# Substitutions in a minibinder against cobyrinic acid a,c-diamide synthase

A phenylalanine on a helix of the target, a bacterial cobyrinic acid a,c-diamide synthase, marked one end of the site for a 64-residue helical minibinder. All structures and binding effects described here were computed rather than measured, and they may be mistaken.

Target sequence: MKTIVISNRKGGSAKTTTAVNIASALAKHGSVLLLDFDTQGHACIGVGCEPSEDLGVHSIFTGHTLSETFIPTVHDNLTLSPALAFFDVYEYSDLRGVLKSRFKRESIAEFFDYCVIDTPPTFDALLKNSLEVADAVVIPFVPHHLGVVAVGQMLRAVYQSASLLGREIADVSILPVMYNPHINEHRESLDKVKTSFGAEKLLSPIGVDIKLARQFESGSPIVLDEKRSKGMKDYNQCVKELLERIS

Starting binder sequence: TLFDKILRFIKSKMSEKDQAEFEAKLYQIESSYDDTNRESRRKQKKELLELRREIIRVLEEEEE

Predicted starting complex, target first:
Amino acid sequence: MKTIVISNRKGGSAKTTTAVNIASALAKHGSVLLLDFDTQGHACIGVGCEPSEDLGVHSIFTGHTLSETFIPTVHDNLTLSPALAFFDVYEYSDLRGVLKSRFKRESIAEFFDYCVIDTPPTFDALLKNSLEVADAVVIPFVPHHLGVVAVGQMLRAVYQSASLLGREIADVSILPVMYNPHINEHRESLDKVKTSFGAEKLLSPIGVDIKLARQFESGSPIVLDEKRSKGMKDYNQCVKELLERIS
Amino acid sequence: TLFDKILRFIKSKMSEKDQAEFEAKLYQIESSYDDTNRESRRKQKKELLELRREIIRVLEEEEE
């Protein structure tokens, strides 16, 4: 099983949108488990699920199994463990190794080819648990100066957390989202990422697509016109590049 | 598919007695739903996930 963590320190819809669409594109390549650790996230809406208030991915920290949190999605190959509406990570004294233990005890790798984890923007035990199982980290950003600053902050947080865990992350990449090549700030922001963090970290960008922008607006399920959607073509290319990096 | 992964796991990880029981449950789930209807496929997948969870619970109890 290959595990991809989607994370950025700057809050916004881009991280959850990225996690859902990468997971949906991966579902063409095998069985996918999407874990939503972001209590402000609405990944359930984006994959055409009814949210649960009682049981979610954070329930593994209160003695529940990961498997009892699983819900089906509109994708036959995509399973969701949804976020709880509220989870106070600071109320728990020892949260290390919990997700890793659940993956092993519940034989998760026997049933899923890929795992995508949508993390909160905070440097906490949820990020650490995600990094303990990660094969790759993807940092989505909107290509403007504040987005570039957030990428740098997230890279620092990833490498610091990996160092404290004694773990090497196999791949760390940066995904421009809502990219318009006709906007000077967008082009300059990509150039800044290349010069500051390395050109090899930069994935092919996700362009502007109104279908992607409206994916969560009305609580509508994902629009899966995969043959006709420019946004889904861009995510299919993104996933192709990610699979090459982590193979 | 999730069906194929459950079947492989039953055959490779469970006792011969448990294999017969859980294979029968698995094939009953497959035969009970219309694969041309999205809502029927979603309900089928929900039952497959429940069967997987039951299998994992049985194996965890044997380790304890």
């Amino acid at each position: 099983m290959k595990t991809i963590v989607i994370s950025n320190r700057k809050g916004g819809s881009a991280k959850t949108t990225t996690a859902v669409n990468i997971a949906s594109a991966l579902a063409k390549h095998g069985s996918v488990l999407l874990l939503d650790f972001d209590t402000q996230g609405h990944a359930c809406i984006g994959v055409g699920c009814e949210p649960s208030e009682d049981l979610g991915v954070h329930s593994i920290f209160t003695g529940h199994t990961l498997s009892e949190t699983f819900i089906p999605t509109v994708h036959d190959n995509l399973t969701l463990s949804p976020a709880l509406a509220f989870f106070d990570v600071y109320e728990y004294s020892d949260l290390r190794g919990v997700l890793k233990s659940r993956f092993k005890r519940e034989s998760i790798a026997e049933f899923f080819d890929y795992c995508v984890i949508d993390t909160p923007p905070t440097f906490d035990a949820l990020l650490k648990n995600s990094l303990e199982v990660a094969d790759a980290v993807v940092i989505p950003f909107v290509p403007h100066h504040l987005g570039v600053v957030a990428v740098g902050q997230m890279l620092r947080a990833v490498y610091q957390s990996a160092s404290l865990l004694g773990r090497e992350i196999a791949d760390v990449s940066i995904l421009p989202v809502m990219y318009n090549p006709h906007i000077n700030e967008h082009r300059e922001s990509l150039d800044k990422v290349k010069t500051s963090f390395g050109a090899e970290k930069l994935l092919s960008p996700i362009g502007v697509d109104i279908k992607l922008a409206r994916q969560f607006e009305s609580g509508s399920p994902i629009v899966l016109d995969e043959k006709r959607s420019k946004g889904m073509k861009d995510y299919n290319q993104c996933v192709k590049e990610l699979l090459e990096r982590i193979s | 598919t999730l069906f194929d992964k459950i079947l492989r796991f039953i055959k490779s990880k469970m006792s011969e007695k448990d294999q017969a029981e859980f294979e029968a449950k698995l094939y009953q789930i497959e035969s009970s739903y219309d694969d041309t209807n999205r809502e029927s496929r979603r309900k089928q997948k929900k039952e497959l996930l429940e069967l997987r969870r039951e299998i994992i619970r049985v194996l965890e109890e044997e380790e304890e």

The binder's first helix lay against target Phe111, while its third ran from target Pro72 and Asp76 toward Glu106. Each mutant was built on and compared with the best design so far, called the reference.

## 1. F9Y, K45I, L49W and E60Y

Binder Phe9 had rested on target Ser107, Glu110 and Phe111, and Leu49 on Phe70, Ile71, Pro72 and Thr79. Lys45 had hydrogen-bonded to Thr79 and the nearby target backbone, while Glu60 made only marginal contact. The mutant ranked far worse and was discarded. It had no reliable pose, so crowding by the bulky tryptophan was only one possible explanation.

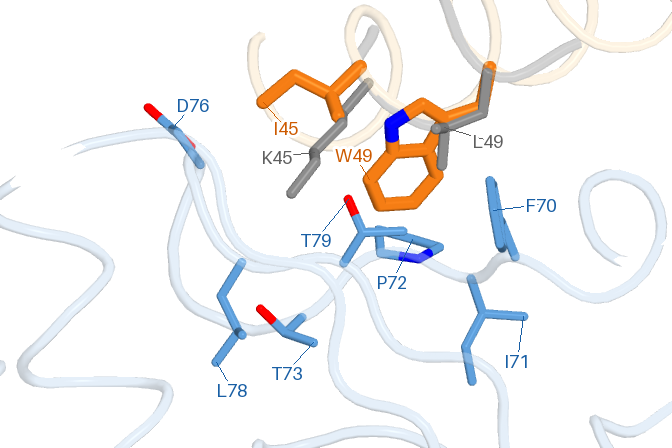
L49W and K45I near target Phe70, Pro72, Asp76 and Thr79, with old side chains gray, new ones orange and target residues blue. In every panel, a dashed line is a polar contact in that particular model; a bond that most other predictions lack is treated as absent in the text.

## 2. T1S and D35N

Binder Thr1 and Asp35 sat in loops, with no lasting hold on the target. The modelled interaction got stronger, and this mutant became the reference. Neither new residue engaged the target, so the contacts did not explain the gain.

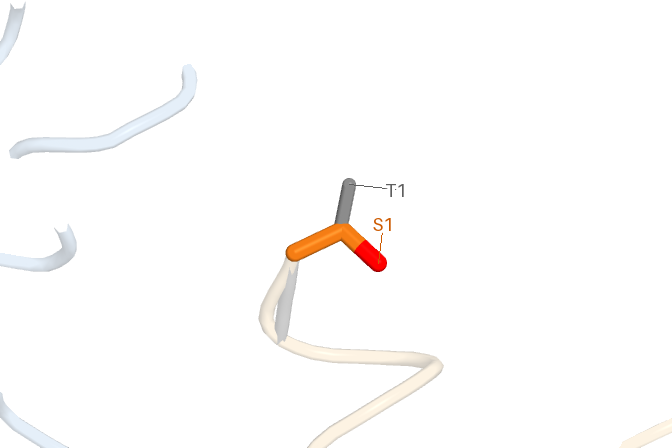
T1S, with no target residue close enough to be drawn.

## 3. R42M and E60W

On the binder's third helix, Arg42 had hydrogen-bonded to the backbone of target Gly48, and Glu60 had formed a salt bridge with Arg105. The ranking hardly moved, and the reference stayed. Met42 lay against target Thr73 and Val74, and Trp60 against Arg105. The new packing may have offset the lost polar bonds, or those bonds may have contributed little.

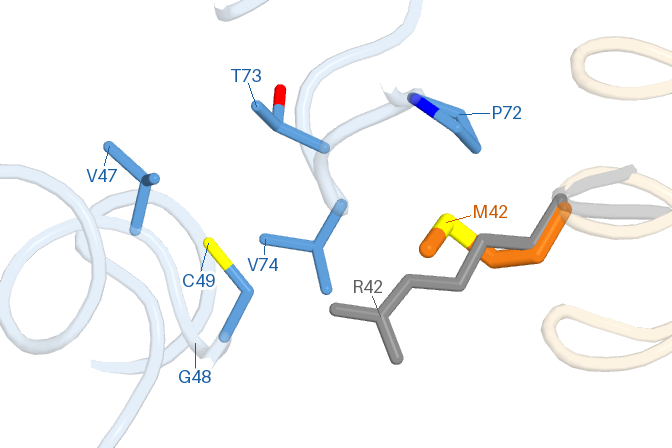
R42M beside target Gly48, Pro72, Thr73 and Val74.

## 4. K5N and R52S

Binder Lys5 and Arg52 had both touched target Phe111. Lys5 had also paired with Asp113, and Arg52 had hydrogen-bonded to Ser67 and the Glu106 backbone. The modelled interaction became much weaker, and both substitutions were dropped. Asn5 and Ser52 still reached Phe111, with Asn5 bonding to its backbone, but the salt bridge and the arginine's hydrogen bonds were gone. Those losses, or poorer coverage of the ring by short polar side chains, could have been responsible.

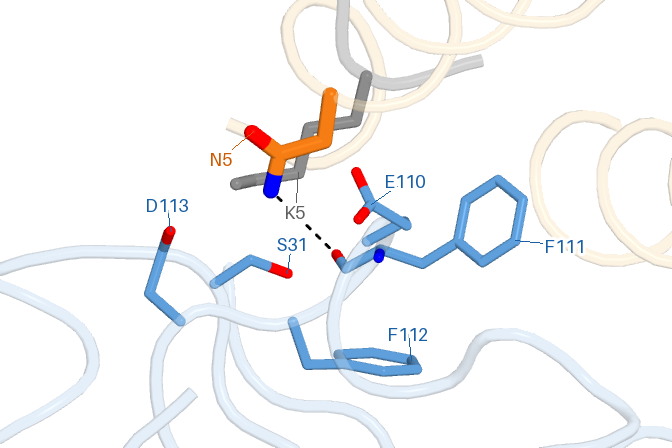
K5N near target Glu110, Phe111 and Asp113.

## 5. K45R, K46E, R52K and R53K

Binder Lys45 and Lys46 had lain against target Pro72, Arg52 had bridged Ser67 and Glu106, and Arg53 had touched Ser67 and Glu68. This combination ranked far worse and was not kept. Arg45 lost the lysine's backbone bonds to target His75 and Leu78, Lys52 lost the bond to Glu106, and Lys53 no longer reached Ser67. Glu46 stayed on Pro72, although its negative charge may have suited this acidic region poorly.

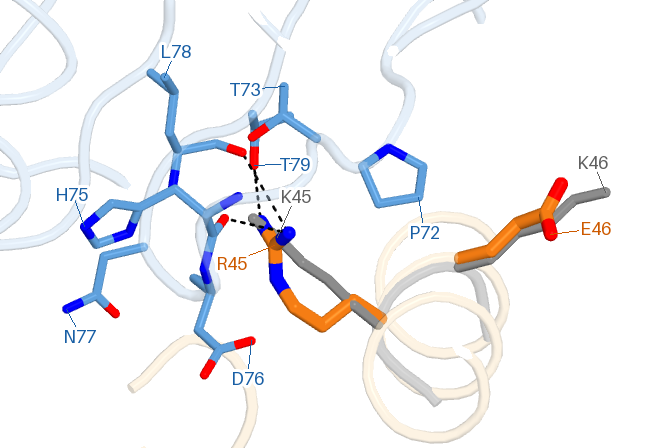
K45R and K46E beside target Pro72, His75, Asp76 and Thr79.

## 6. K43E, K45M, K46R and R52L

Binder Lys43 had made no steady contact, and Lys46 had touched target Pro72. Lys45 had hydrogen-bonded to Thr79 and the backbone of His75, Asp76 and Leu78, and Arg52 to Ser67 and Glu106. The mutant ranked better, and all four substitutions passed into the new reference.

Met45 and Arg46 rested on target Pro72, while Glu43 stayed clear. Leu52 settled against both Phe70 and Phe111, and binder Ile56 also reached Phe111. Burying nonpolar side chains probably cost less than stripping water from charged ones, outweighing the lost hydrogen bonds, although no single substitution could be credited.

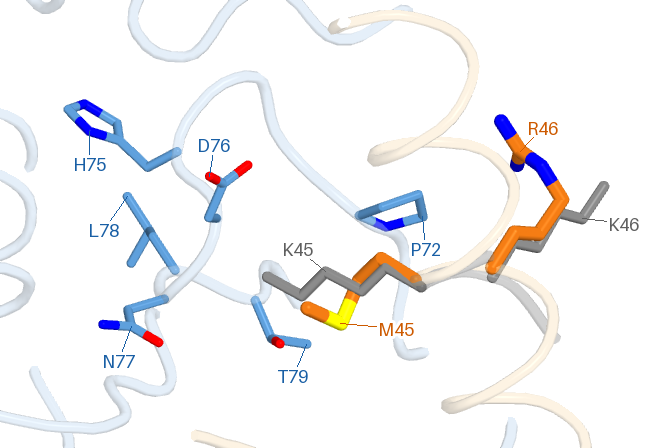
K45M and K46R beside target Pro72, Asp76 and Thr79.

## 7. K13N, R38F, L49D and E60N

Binder Lys13 and Arg38 had only grazed the target. Leu49 had covered the patch around target Phe70 and Ile71, and Glu60 had paired with Arg102 and Arg105. A much weaker modelled interaction ruled this mutant out. The binder shifted, with Asp49 hydrogen-bonding to target Ser67 and the Glu68 backbone and Phe38 meeting Cys49, Glu50 and Pro72. Asn13 and Asn60 held no contact. Placing a carboxylate on a largely nonpolar patch was the likeliest cause.

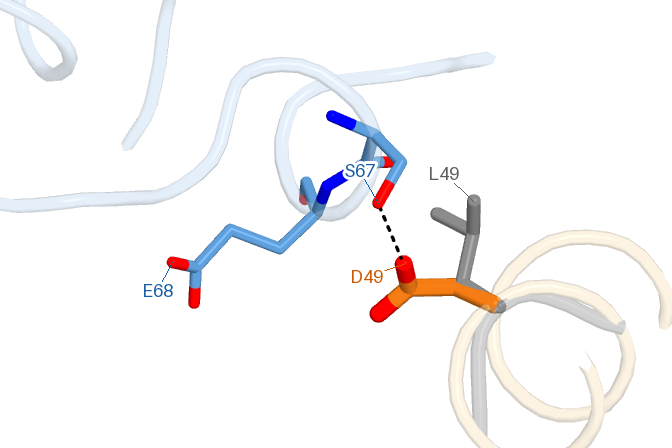
L49D near target Ser67 and Glu68, with the old binder laid onto the new pose.

## 8. E60N and E64Q

Binder Glu60 had formed salt bridges with target Arg102 and Arg105, whereas the terminal Glu64 had no stable partner. The modelled interaction was essentially unchanged, and the reference stood. Asn60 only brushed the arginines, and Gln64 remained free. The salt bridges apparently added little, as is common where water competes for charged groups.

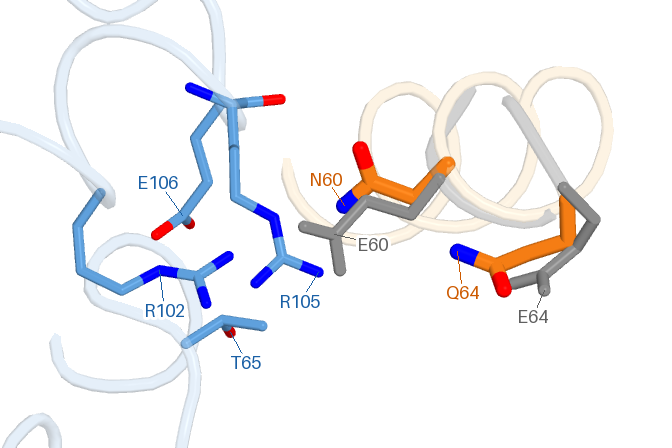
E60N and E64Q near target Arg102, Arg105 and Glu106.

## 9. I6V and Y33F

Binder Ile6 had leaned on target Phe111, and Tyr33 lay in a loop without steady target contact. This mutant ranked level with the reference and was not adopted. Val6 still touched Phe111 and Phe33 stayed uninvolved, although some packing around target Pro72 and Asp76 was lost. A slightly smaller nonpolar residue seemed sufficient at position 6.

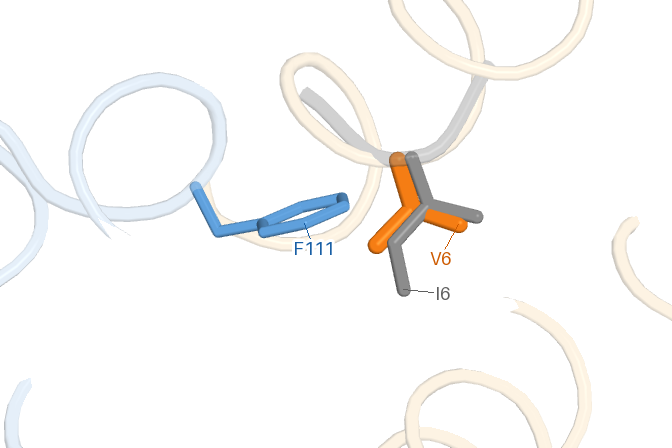
I6V beside target Phe111.

## 10. R53V and E60N

Binder Arg53 had lain against target Glu68, and Glu60 had paired with Arg102 and Arg105. No clear change in ranking followed, so the reference was retained. Val53 touched Ser67 and Glu68, while Asn60 scarcely reached Arg105. Position 53 appeared not to need a positive charge, despite its acidic neighbour.

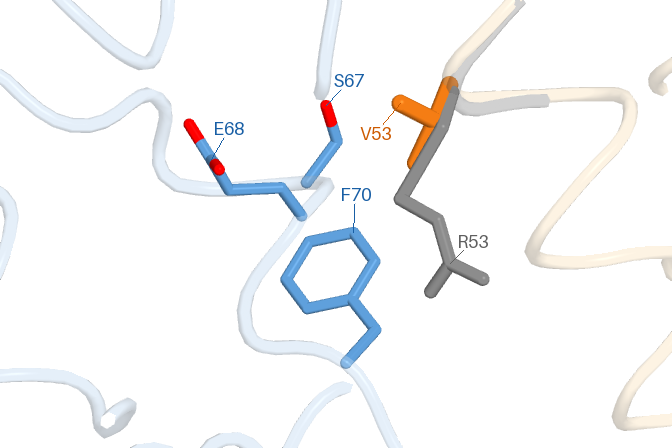
R53V near target Ser67, Glu68 and Phe70.

## 11. R38K and R53Y

Binder Arg38 had skimmed target Val74, and Arg53 had contacted Glu68. The modelled interaction stayed about as strong, and neither substitution was carried forward. Lys38 made no lasting contact, Tyr53 lay on Ser67 and Glu68, and binder Leu52 lost touch with Phe70. Tolerance of both valine and tyrosine suggested that position 53 had room to spare.

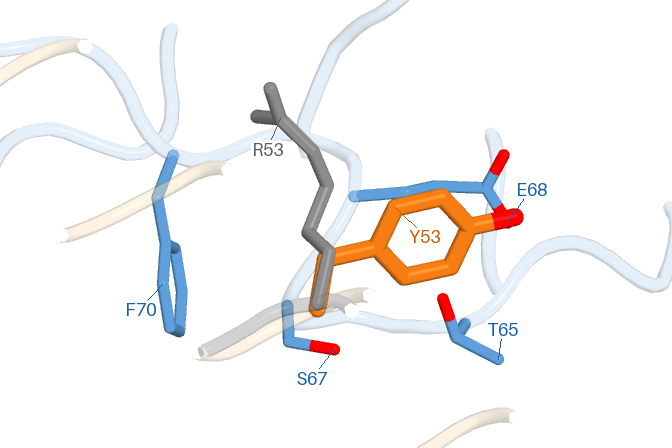
R53Y near target Thr65, Ser67, Glu68 and Phe70.

## 12. R46E and L52N

Binder Arg46 had rested on target Pro72, and Leu52 had spanned Phe70 and Phe111. With these substitutions the design ranked far worse, leaving the reference in place. Glu46 still met Pro72, but Asn52 reached only Phe111. A polar amide probably suited the aromatic rings poorly, although the charge reversal at position 46, also present in mutant 5, could have contributed.

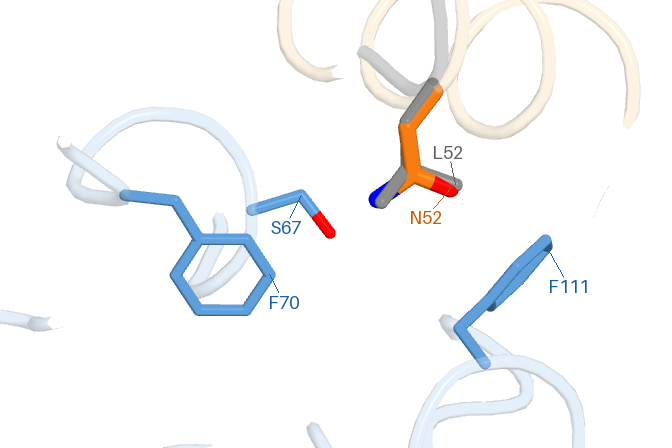
L52N near target Ser67, Phe70 and Phe111.

## 13. K13M, M45L, R46V and R53K

Binder Met45 and Arg46 had both touched target Pro72, Arg53 had touched Glu68, and Lys13 had barely reached Glu110. The modelled interaction weakened sharply, and the mutant was rejected. Leu45 and Val46 stayed on Pro72, Met13 made no steady contact, and Lys53 gained a hydrogen bond to the Phe70 backbone. However, the unchanged binder Arg42 lost its hold on target Gly48, Pro72 and Thr73. The branched side chains may have seated this end of the helix less well.

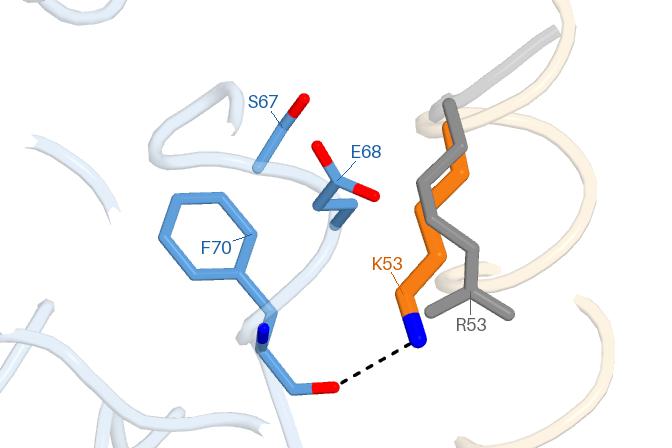
R53K beside target Ser67, Glu68 and Phe70.

## 14. R38A and E60N

Binder Arg38 had made glancing contact with target Val74, and Glu60 had bridged Arg102 and Arg105. The result was a near tie, and the reference was kept. Ala38 had no steady partner and Asn60 only grazed Arg105, again suggesting that both positions were peripheral.

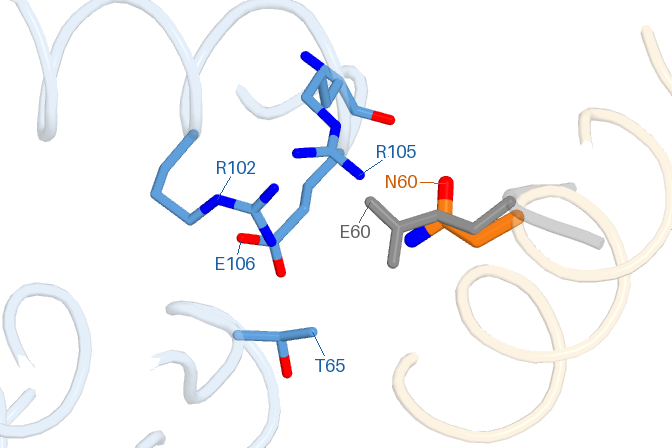
E60N near target Arg102, Arg105 and Glu106.

## 15. M45W and L49V

Binder Met45 had contacted target Pro72, and Leu49 had covered Phe70, Ile71, Pro72 and Thr79. The mutant ranked worse and was set aside. Trp45 added contacts with target Asn77 and Leu78 and bonded to the Thr73 backbone, but Val49 fell short of Thr79. Binder Arg42 also lost Gly48 and Pro72. The larger ring may have displaced the helix, or the shorter valine may have left a gap.

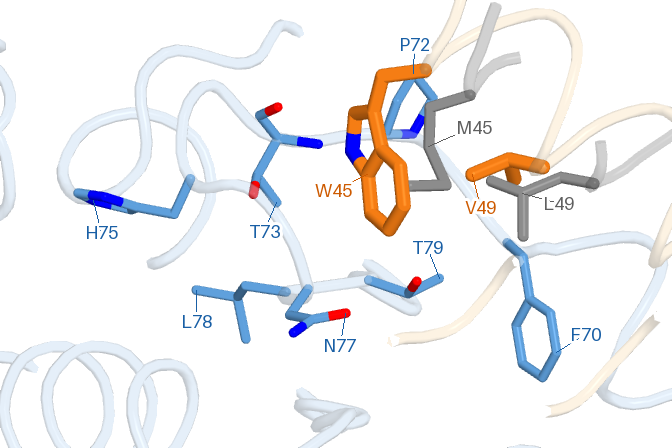
L49V and M45W near target Phe70, Pro72, Asn77 and Thr79.

## The final design and what the target favored

Mutant 6 was the best overall, carrying T1S, D35N, K43E, K45M, K46R and R52L. It ranked better than the starting design, and its interface was predicted with confidence.

Final binder sequence: SLFDKILRFIKSKMSEKDQAEFEAKLYQIESSYDNTNRESRREQMRELLELLREIIRVLEEEEE

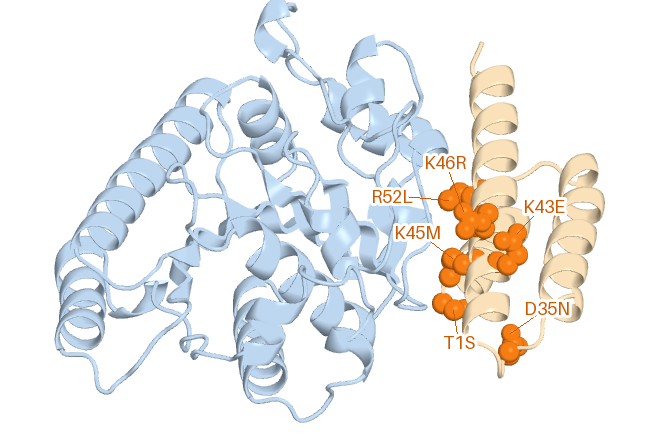
The final complex, with the target pale blue, the binder pale orange and side chains that differ from the start shown as orange spheres.

The predictions favored a nonpolar core, with binder Leu49 on target Phe70, Ile71, Pro72 and Thr79, and Leu52 between Phe70 and Phe111. Binder Phe9, Ile56, the stem of Lys5 and isoleucine or valine at position 6 completed the cover of Phe111. Beside target Pro72, the preferred design had flexible Met45 and long, basic Arg46. Binder Lys5 and Arg41 paired with target Asp113 and Asp76, although neither salt bridge was tested alone. Positions 38, 42, 53 and 60 each accepted some replacements, and the salt bridges from Glu60 appeared dispensable.

Because substitutions always came in groups, the features to avoid were inferred. The predictions disfavored mutants with a larger, smaller or charged residue at position 49, a short polar residue at 52, or glutamate or valine at 46. Lysine at 53, and isoleucine, leucine, arginine or tryptophan at 45, likewise appeared only in mutants that ranked worse. Overall, the models favored well-fitted nonpolar side chains over the target's phenylalanines and proline, with charges kept to the rim.